A histidine just ahead of the two glycines that end the chain marks one edge of the site on this target, ubiquitin-related modifier 1 homolog from Heterotrichida. From there the site runs across a face of beta strands to an acidic loop and a short helix.

The target sequence is: MIQVFVDFSGGLEDLFGRQKELQLNIEEMSLRQLVFHLKDKHLQMKPELFVTGDGLRPGIIVLVNDTDWELIGKDLYQVQGQDRISFISTLHGG

The starting design, a helical minibinder of 75 residues, is: SPEERERELRRFFRRYLLRRLRRRAGLPPVEEEDDFLSMADIDRLVDELVKDPEERRRVVKEAAEEAAEEFRREQ

Computed backbone of the complex, before any changes:
Amino acid sequence: MIQVFVDFSGGLEDLFGRQKELQLNIEEMSLRQLVFHLKDKHLQMKPELFVTGDGLRPGIIVLVNDTDWELIGKDLYQVQGQDRISFISTLHGG
Amino acid sequence: SPEERERELRRFFRRYLLRRLRRRAGLPPVEEEDDFLSMADIDRLVDELVKDPEERRRVVKEAAEEAAEEFRREQ
Repeated sequence: MIQVFVDFSGGLEDLFGRQKELQLNIEEMSLRQLVFHLKDKHLQMKPELFVTGDGLRPGIIVLVNDTDWELIGKDLYQVQGQDRISFISTLHGG
Repeated sequence: SPEERERELRRFFRRYLLRRLRRRAGLPPVEEEDDFLSMADIDRLVDELVKDPEERRRVVKEAAEEAAEEFRREQ
């Protein structure tokens, strides 16, 4: 089990019951697996605004320890203990 | 298209990050984006110019939030 910290902004927190921050204890996993863990265990509504097809909805900015996930392998990044992961959205009218 | 929207969002993110870095350095804002600076280039600049980890976190996250907000307004 590893401990990680997840936060949401830009309207995504509404999908998670107004939880702006989560502290998670999870098994070792990739960032893709974390996205689906959040969808399956914590997401409360409108899953199409968080995931589409086989991954995170396009247009969500993902930061891992203040680094854009695009620079570290995106959904293939292996989540590390104490990682701080931010999901920043472009949700409209939600 | 979704791909065009994602490119636009990331362009806003690069723009707001660079604006914040220029402001911190006391440089005037630029009218046009430098479209040739990659996200990796800007990330290196953030590392070089913002040494305090908590300040770096604020700079990056606030720029991302501003980019998302501008993108939302233009949709």

All structures and binding outcomes here come from computation, and none from measurement. Substitutions are always in the binder, and each mutant is compared with the parent sequence, the best design up to that point.

At the start, binder Leu9 and Phe13 in helix 1 and Val60 and Ala64 in helix 4 cover the target's Ile61, Leu63 and Ile88. Binder Arg10 forms salt bridges with target Asp68 and Glu70, and binder Lys61 with target Asp7. Helix 3 rests against target Leu71.

What does p.Phe13Trp do in helix 1?

Result: Predicted binding is weaker. Like phenylalanine, tryptophan lies against target Ile61 and Leu63, and it also reaches Asp68. The larger ring may be awkward to fit beside that acidic loop, though no lost contact explains the decline. The parent sequence stays.

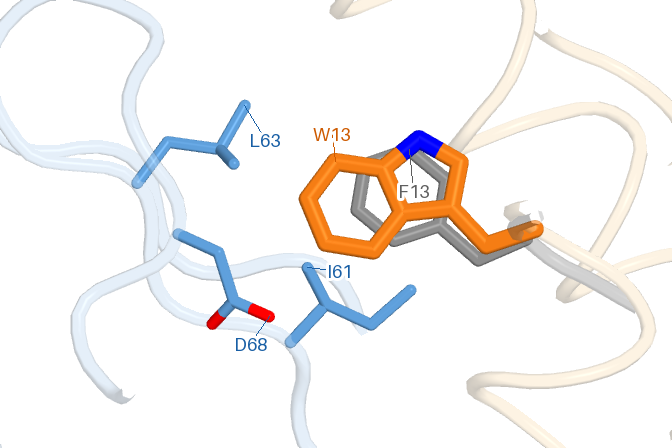
The site of p.Phe13Trp, with the old side chain in gray, the new one in orange and target Ile61, Leu63 and Asp68 in blue. Throughout, dashed lines are the polar contacts of just the one model drawn; the text goes by what most predictions agree on, which may be fewer bonds.

How does p.Ala68Val fare in helix 4?

Result: This mutant is predicted to bind more tightly. Alanine only grazes target Ile88, Ser89 and Thr90, whereas valine sits firmly against them and reaches Ile61. Its added methyl groups probably fill spare room beside the two isoleucines. The mutant becomes the parent sequence.

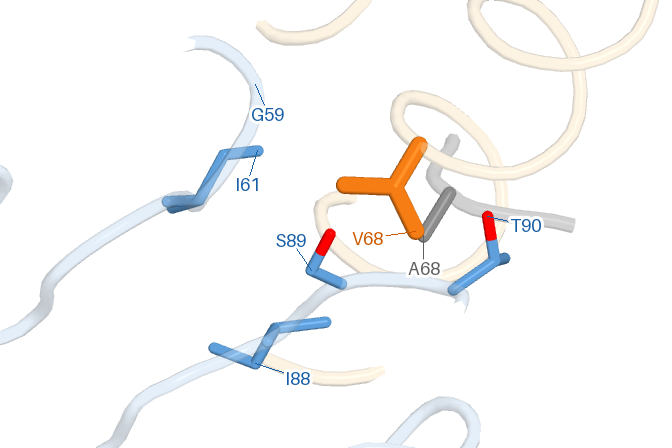
The p.Ala68Val substitution near target Ile61, Ile88, Ser89 and Thr90.

With binder Val68 in place, what comes of p.Phe13Trp?

Result: Predicted binding is much weaker. Both rings touch target Ile61, Leu63 and Asp68. Elsewhere, binder Met39 gains target Asp68, but binder Ala64 loses target Ile88 and binder Glu6 nears the like-charged target Glu70. In this setting the bulkier ring may unsettle the helices, and it is not kept.

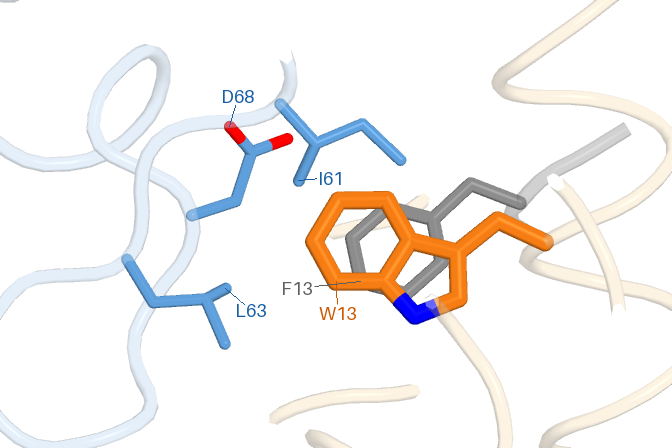
Binder position 13 in p.Phe13Trp, beside target Ile61, Leu63 and Asp68.

What follows from removing a charge in helix 3 with p.Asp43Asn?

Result: Predicted binding is essentially unchanged. Asparagine leans on target Leu71 as aspartate does, so this contact seems not to need the charge. Around target Asp66, binder Arg56 and Arg57 gain polar contacts while Val60 loses touch. The parent sequence keeps Asp43.

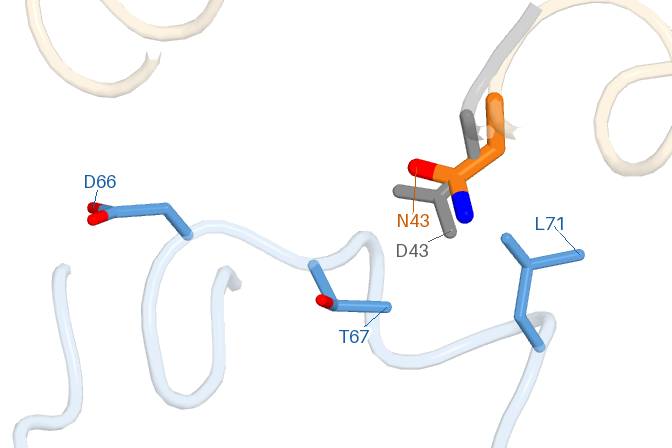
The p.Asp43Asn substitution with target Asp66, Thr67 and Leu71.

How does the interface respond to p.Leu9Phe/p.Val60Arg, in helices 1 and 4?

Result: The mutant is predicted to bind far more weakly. Binder position 9 retains target Ile61 but trades Gly59 for Thr90, and position 60 retains target Asp66 but leaves Leu63. The binder shifts, taking its Phe13 off target Ile61 and its Met39 off target Leu71. A larger ring or a charge could disturb this greasy patch, but their effects cannot be separated. Neither is kept.

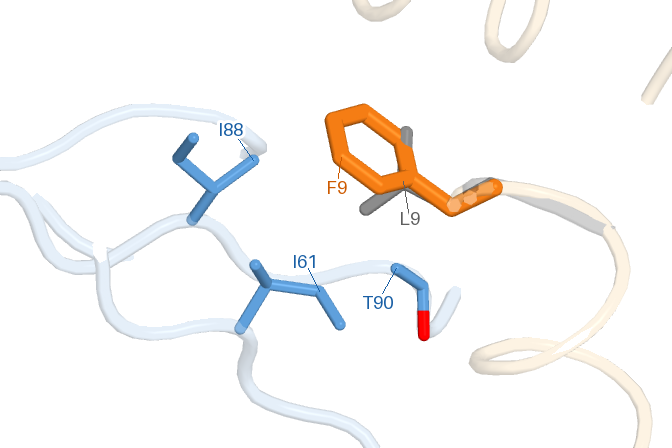
The p.Leu9Phe substitution near target Ile61, Ile88 and Thr90, with the old binder laid onto the new pose.

What about shortening an acid in helix 4 with p.Glu69Asp?

Result: The prediction hardly moves. Glutamate only brushes target Thr90, and aspartate makes no lasting contact, suggesting that little depends on that touch. The parent sequence stands.

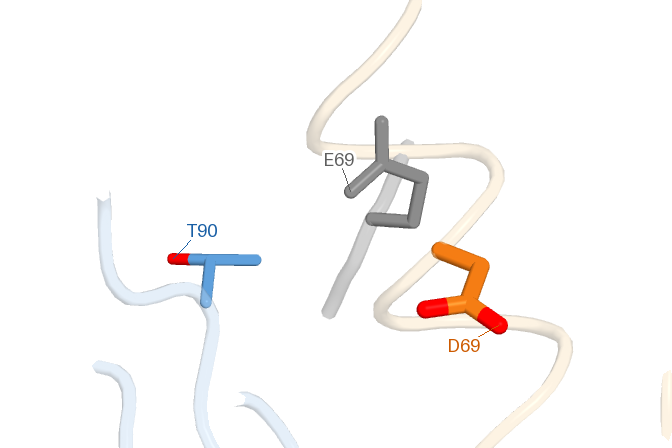
The p.Glu69Asp substitution and target Thr90.

What happens near the end of helix 4 with p.Arg72Trp?

Result: The mutant is predicted to bind about as well as before. Arginine lies along target Thr90, His92 and Gly93. Tryptophan instead meets target Arg57, Gly59 and Thr90, with hydrogen bonds to Ser89 and the Gly59 backbone. One set of contacts apparently substitutes for the other, and binder Arg72 stays.

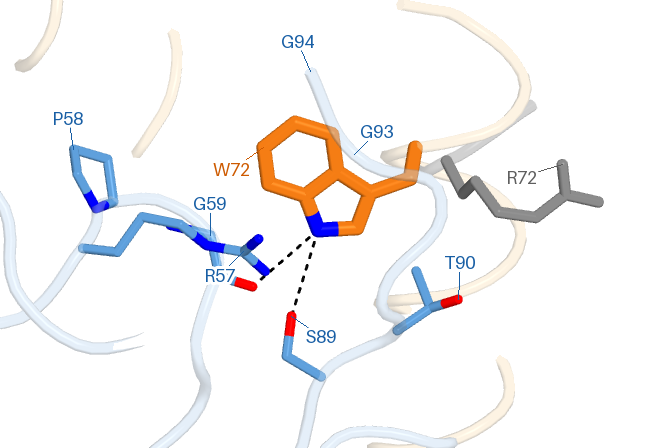
The p.Arg72Trp substitution among target Arg57, Gly59, Ser89, Thr90 and Gly93.

How does a polar side chain fare in p.Val68Gln?

Result: Predicted binding stays level. Glutamine preserves valine's contacts with target Ile61, Ile88 and Ser89, loses Thr90, and hydrogen-bonds to the backbone of Gly59 and Ile88. Those bonds plausibly repay the cost of burying an amide. Valine remains in the parent sequence.

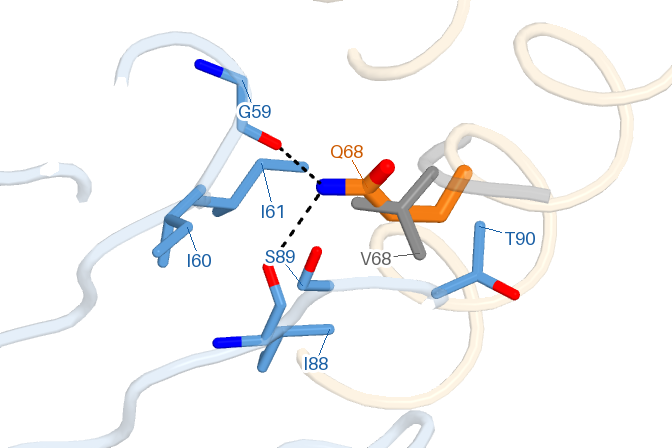
The p.Val68Gln substitution beside target Gly59, Ile61, Ile88 and Ser89.

What is the effect of p.Arg10Leu/p.Ala40Val, in helices 1 and 3?

Result: Predicted binding is far weaker. Leucine still touches target Asp68 and Glu70 but cannot form arginine's salt bridges. Valine loses alanine's faint contact with target Leu71, and binder Met39 and Asp43 leave it too. Stripping two acids of their partner is a likely cost, though the valine may contribute. Both substitutions are dropped.

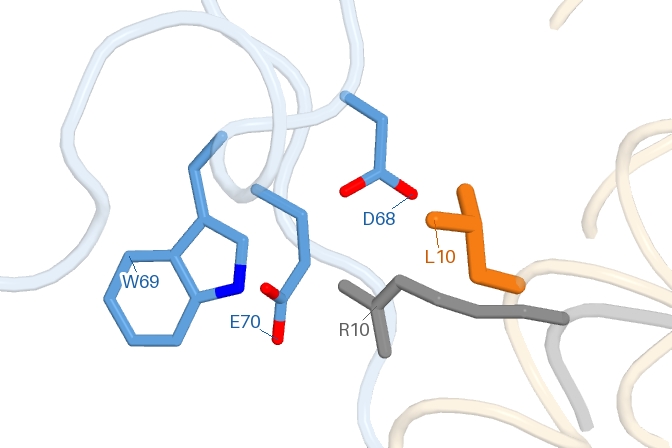
The p.Arg10Leu substitution facing target Asp68, Trp69 and Glu70.

And p.Arg57Asn/p.Val68Phe, both in helix 4?

Result: Much weaker binding is predicted, and the binder cannot be placed reliably. In the parent sequence, binder Arg57 lies against target Asp66 and the like-charged Arg84, while Val68 sits by target Ile61 and Ile88. Phenylalanine may be too bulky there, but with an uncertain structure and two substitutions, this is conjecture. Neither is carried forward.

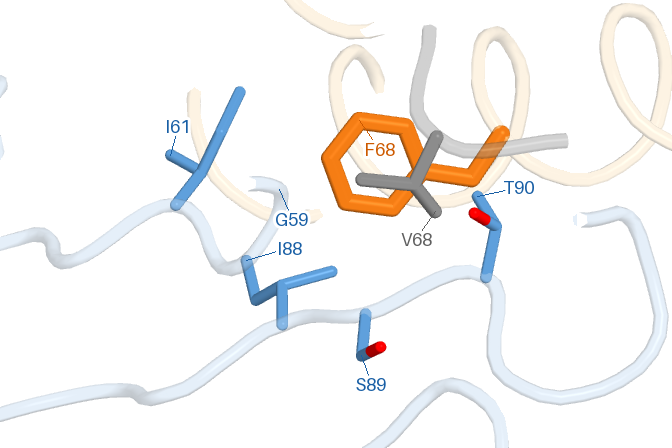
The p.Val68Phe substitution with target Ile61, Ile88, Ser89 and Thr90.

What does one more carbon do in p.Val68Ile?

Result: This mutant is predicted to bind much more weakly. Isoleucine touches the same target residues as valine, but along helix 4, Val60 loses target Asp66, Ala64 loses target Ile88, and Glu65 loses its hydrogen bond to target Ser9. New contacts from binder Lys61 and Arg72 do not compensate. Since the longer glutamine is tolerated, the trouble may be stiff, branched bulk more than length. Val68 stays.

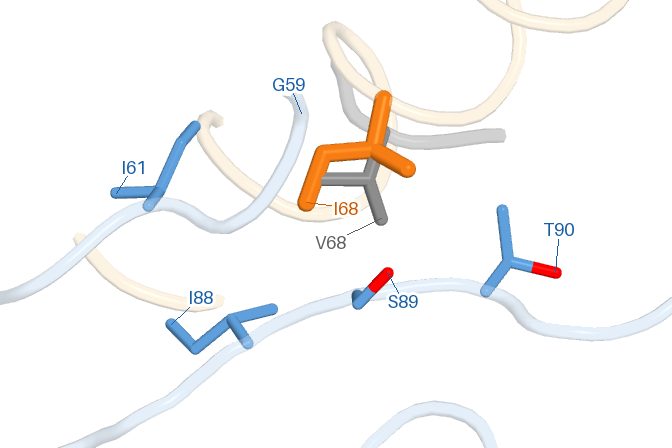
The p.Val68Ile substitution near target Ile61, Ile88, Ser89 and Thr90.

How does reversing a charge in helix 1 with p.Glu6Arg turn out?

Result: Predicted binding is about the same. Glutamate hydrogen-bonds to the backbone of target Gly59, whereas arginine bonds to that of target Leu56 and rests on Pro58. Binder Arg10 loses its salt bridge to target Asp68, among other changes that seem to balance out. The parent sequence is retained.

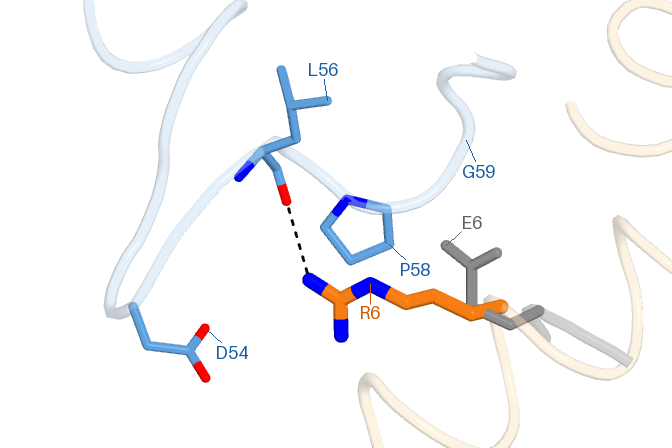
The p.Glu6Arg substitution by target Leu56, Pro58 and Gly59.

What about its neighbor, with p.Arg5Lys?

Result: There is no appreciable change in predicted binding. Neither side chain stays in contact with the target, and the charge is conserved. A salt bridge appears between binder Glu6 and target Lys74 without evident benefit, and Arg5 stays.

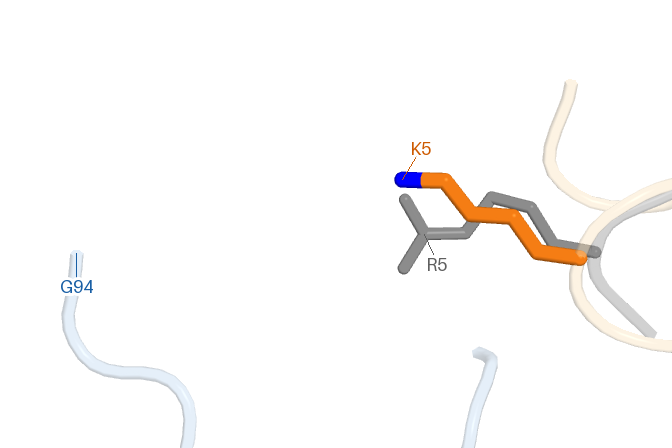
The p.Arg5Lys substitution and target Gly94.

How does p.Arg72Phe compare with the parent sequence?

Result: The two are predicted to bind similarly. Phenylalanine only skims target Thr90, His92, Gly93 and nearby residues, giving up arginine's closer contact. Together with the tryptophan mutant, this suggests an undemanding position. The substitution is not kept.

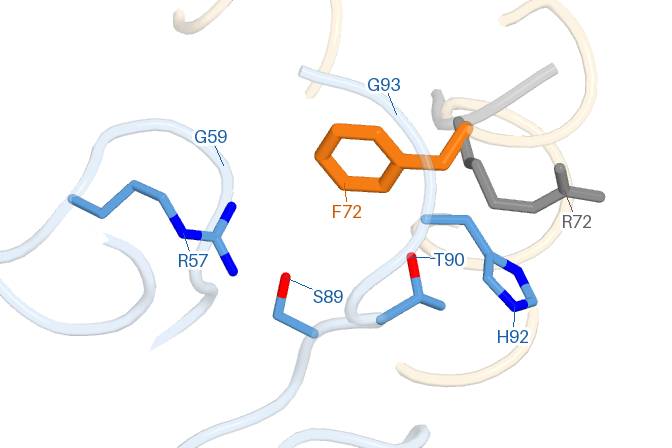
The p.Arg72Phe substitution near target Ser89, Thr90, His92 and Gly93.

What comes of p.Phe13Trp/p.Asp43His, in helices 1 and 3?

Result: Predicted binding is stronger. Tryptophan retains target Ile61 and Leu63, though not Asp68. Where aspartate meets only target Leu71, histidine also lies against Thr67 and Asp68 and hydrogen-bonds to the backbone of Asp66 and Asp68. Binder Met39 moves from target Leu71 to Asp68.

Since tryptophan alone is unfavorable and asparagine at 43 is neutral, histidine's hold on the loop is a plausible explanation. Histidine is never tried alone, however, so the gain belongs to the pair, and both enter the parent sequence.

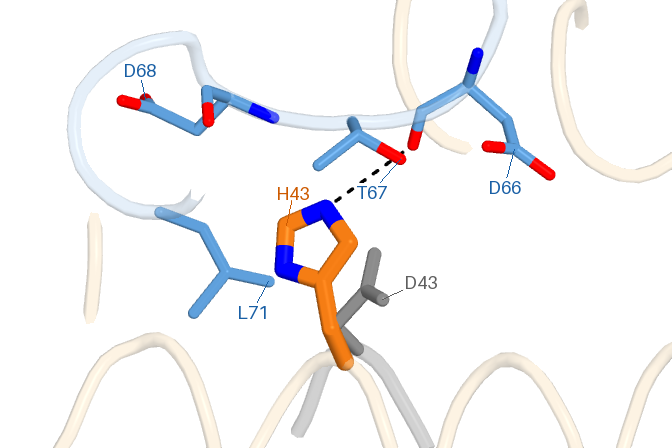
The p.Asp43His substitution with target Asp66, Thr67, Asp68 and Leu71.

What does p.Glu8Arg do in helix 1?

Result: The mutant is predicted to bind more tightly. Neither side chain has a persistent target contact, although binder Met39 regains target Leu71. The contacts offer no direct explanation; added positive charge may suit the acidic site, or the effect may lie within the binder. This becomes the parent sequence.

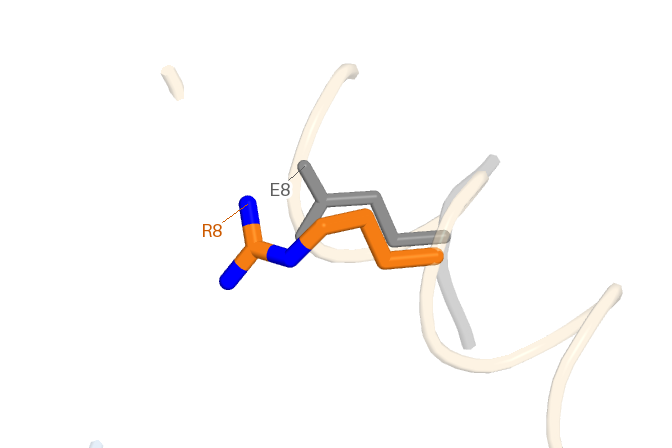
The p.Glu8Arg substitution, with no target residue close enough to be drawn.

How does a charge reversal in helix 4, p.Glu69Lys, play out?

Result: Predicted binding holds steady. Lysine, like glutamate, just grazes target Thr90, so added positive charge does not seem to help everywhere. Glu69 stays.

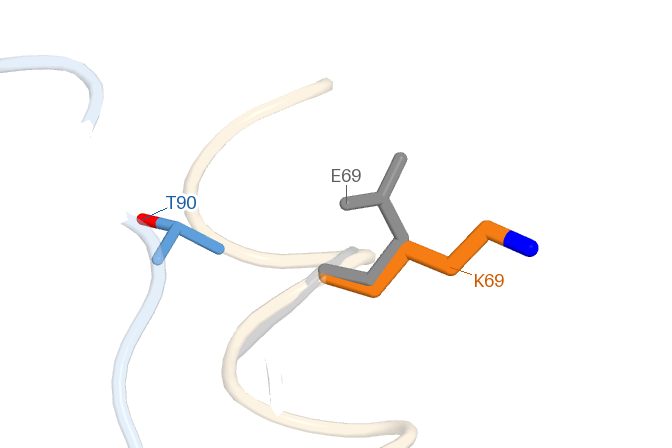
The p.Glu69Lys substitution beside target Thr90.

What is the outcome of p.Met39Pro/p.Lys61Arg, in helices 3 and 4?

Result: Predicted binding is much weaker. Proline gives up methionine's contact with target Asp68 and scarcely reaches Leu71. Arginine preserves lysine's salt bridge to target Asp7, but exchanges close contact with Leu63 and Ser86 for a hydrogen bond to Ser86. Binder Trp13 and His43 both lose hydrogen bonds to target Asp68. Proline may distort helix 3, though neither substitution is isolated. The parent sequence stands.

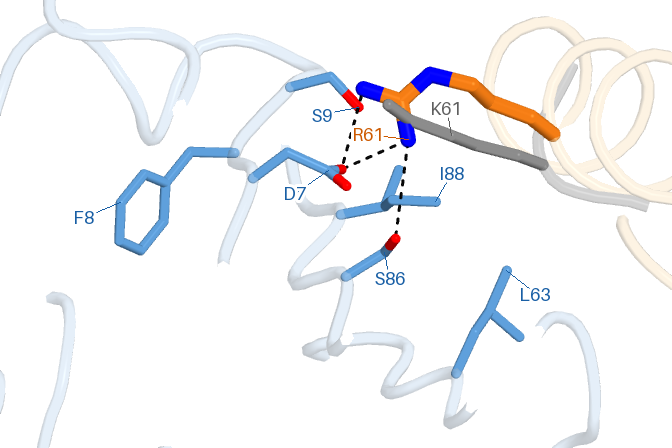
The p.Lys61Arg substitution near target Asp7, Leu63 and Ser86.

The best design carries p.Glu8Arg/p.Phe13Trp/p.Asp43His/p.Ala68Val. It has a confidently modelled interface and is predicted to bind far more tightly than the starting design.

Its sequence is: SPEERERRLRRFWRRYLLRRLRRRAGLPPVEEEDDFLSMADIHRLVDELVKDPEERRRVVKEAAEEAVEEFRREQ

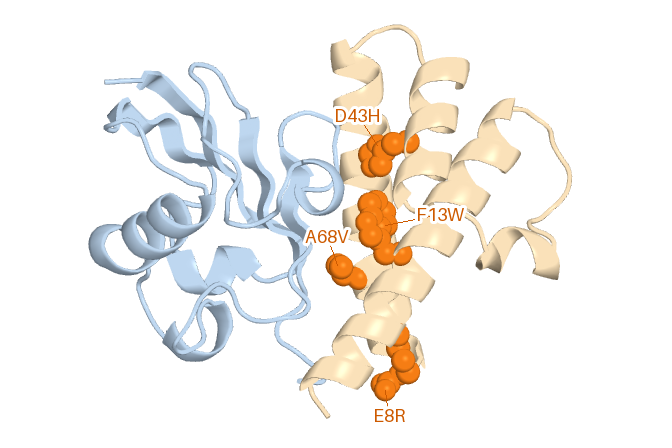
The whole final complex, with the target in pale blue, the binder in pale orange and side chains that differ from the start as orange spheres.

What does this target want from a binder?

The predictions favor closely fitted nonpolar cover for target Ile61, Leu63 and Ile88, supplied by binder positions 13, 60, 64 and 68, with Leu9 alongside at target Gly59. At 68, valine fits and glutamine does about as well, while alanine seems too small and isoleucine is strongly disfavored.

Around that patch, the favored design has Arg10 facing target Asp68 and Glu70, Arg56 facing target Asp66, Lys61 facing target Asp7, and Met39 against target Leu71. Histidine at 43, bonding to the acidic loop's backbone, is favored together with tryptophan at 13, but tryptophan without it is best avoided. Arginine is preferred to glutamate at 8 for uncertain reasons, while positions 5, 6, 69 and 72 tolerate the substitutions tried.

The predictions also argue against phenylalanine at 9 with arginine at 60, leucine at 10 with valine at 40, asparagine at 57 with phenylalanine at 68, and proline at 39 with arginine at 61, each judged only as a pair.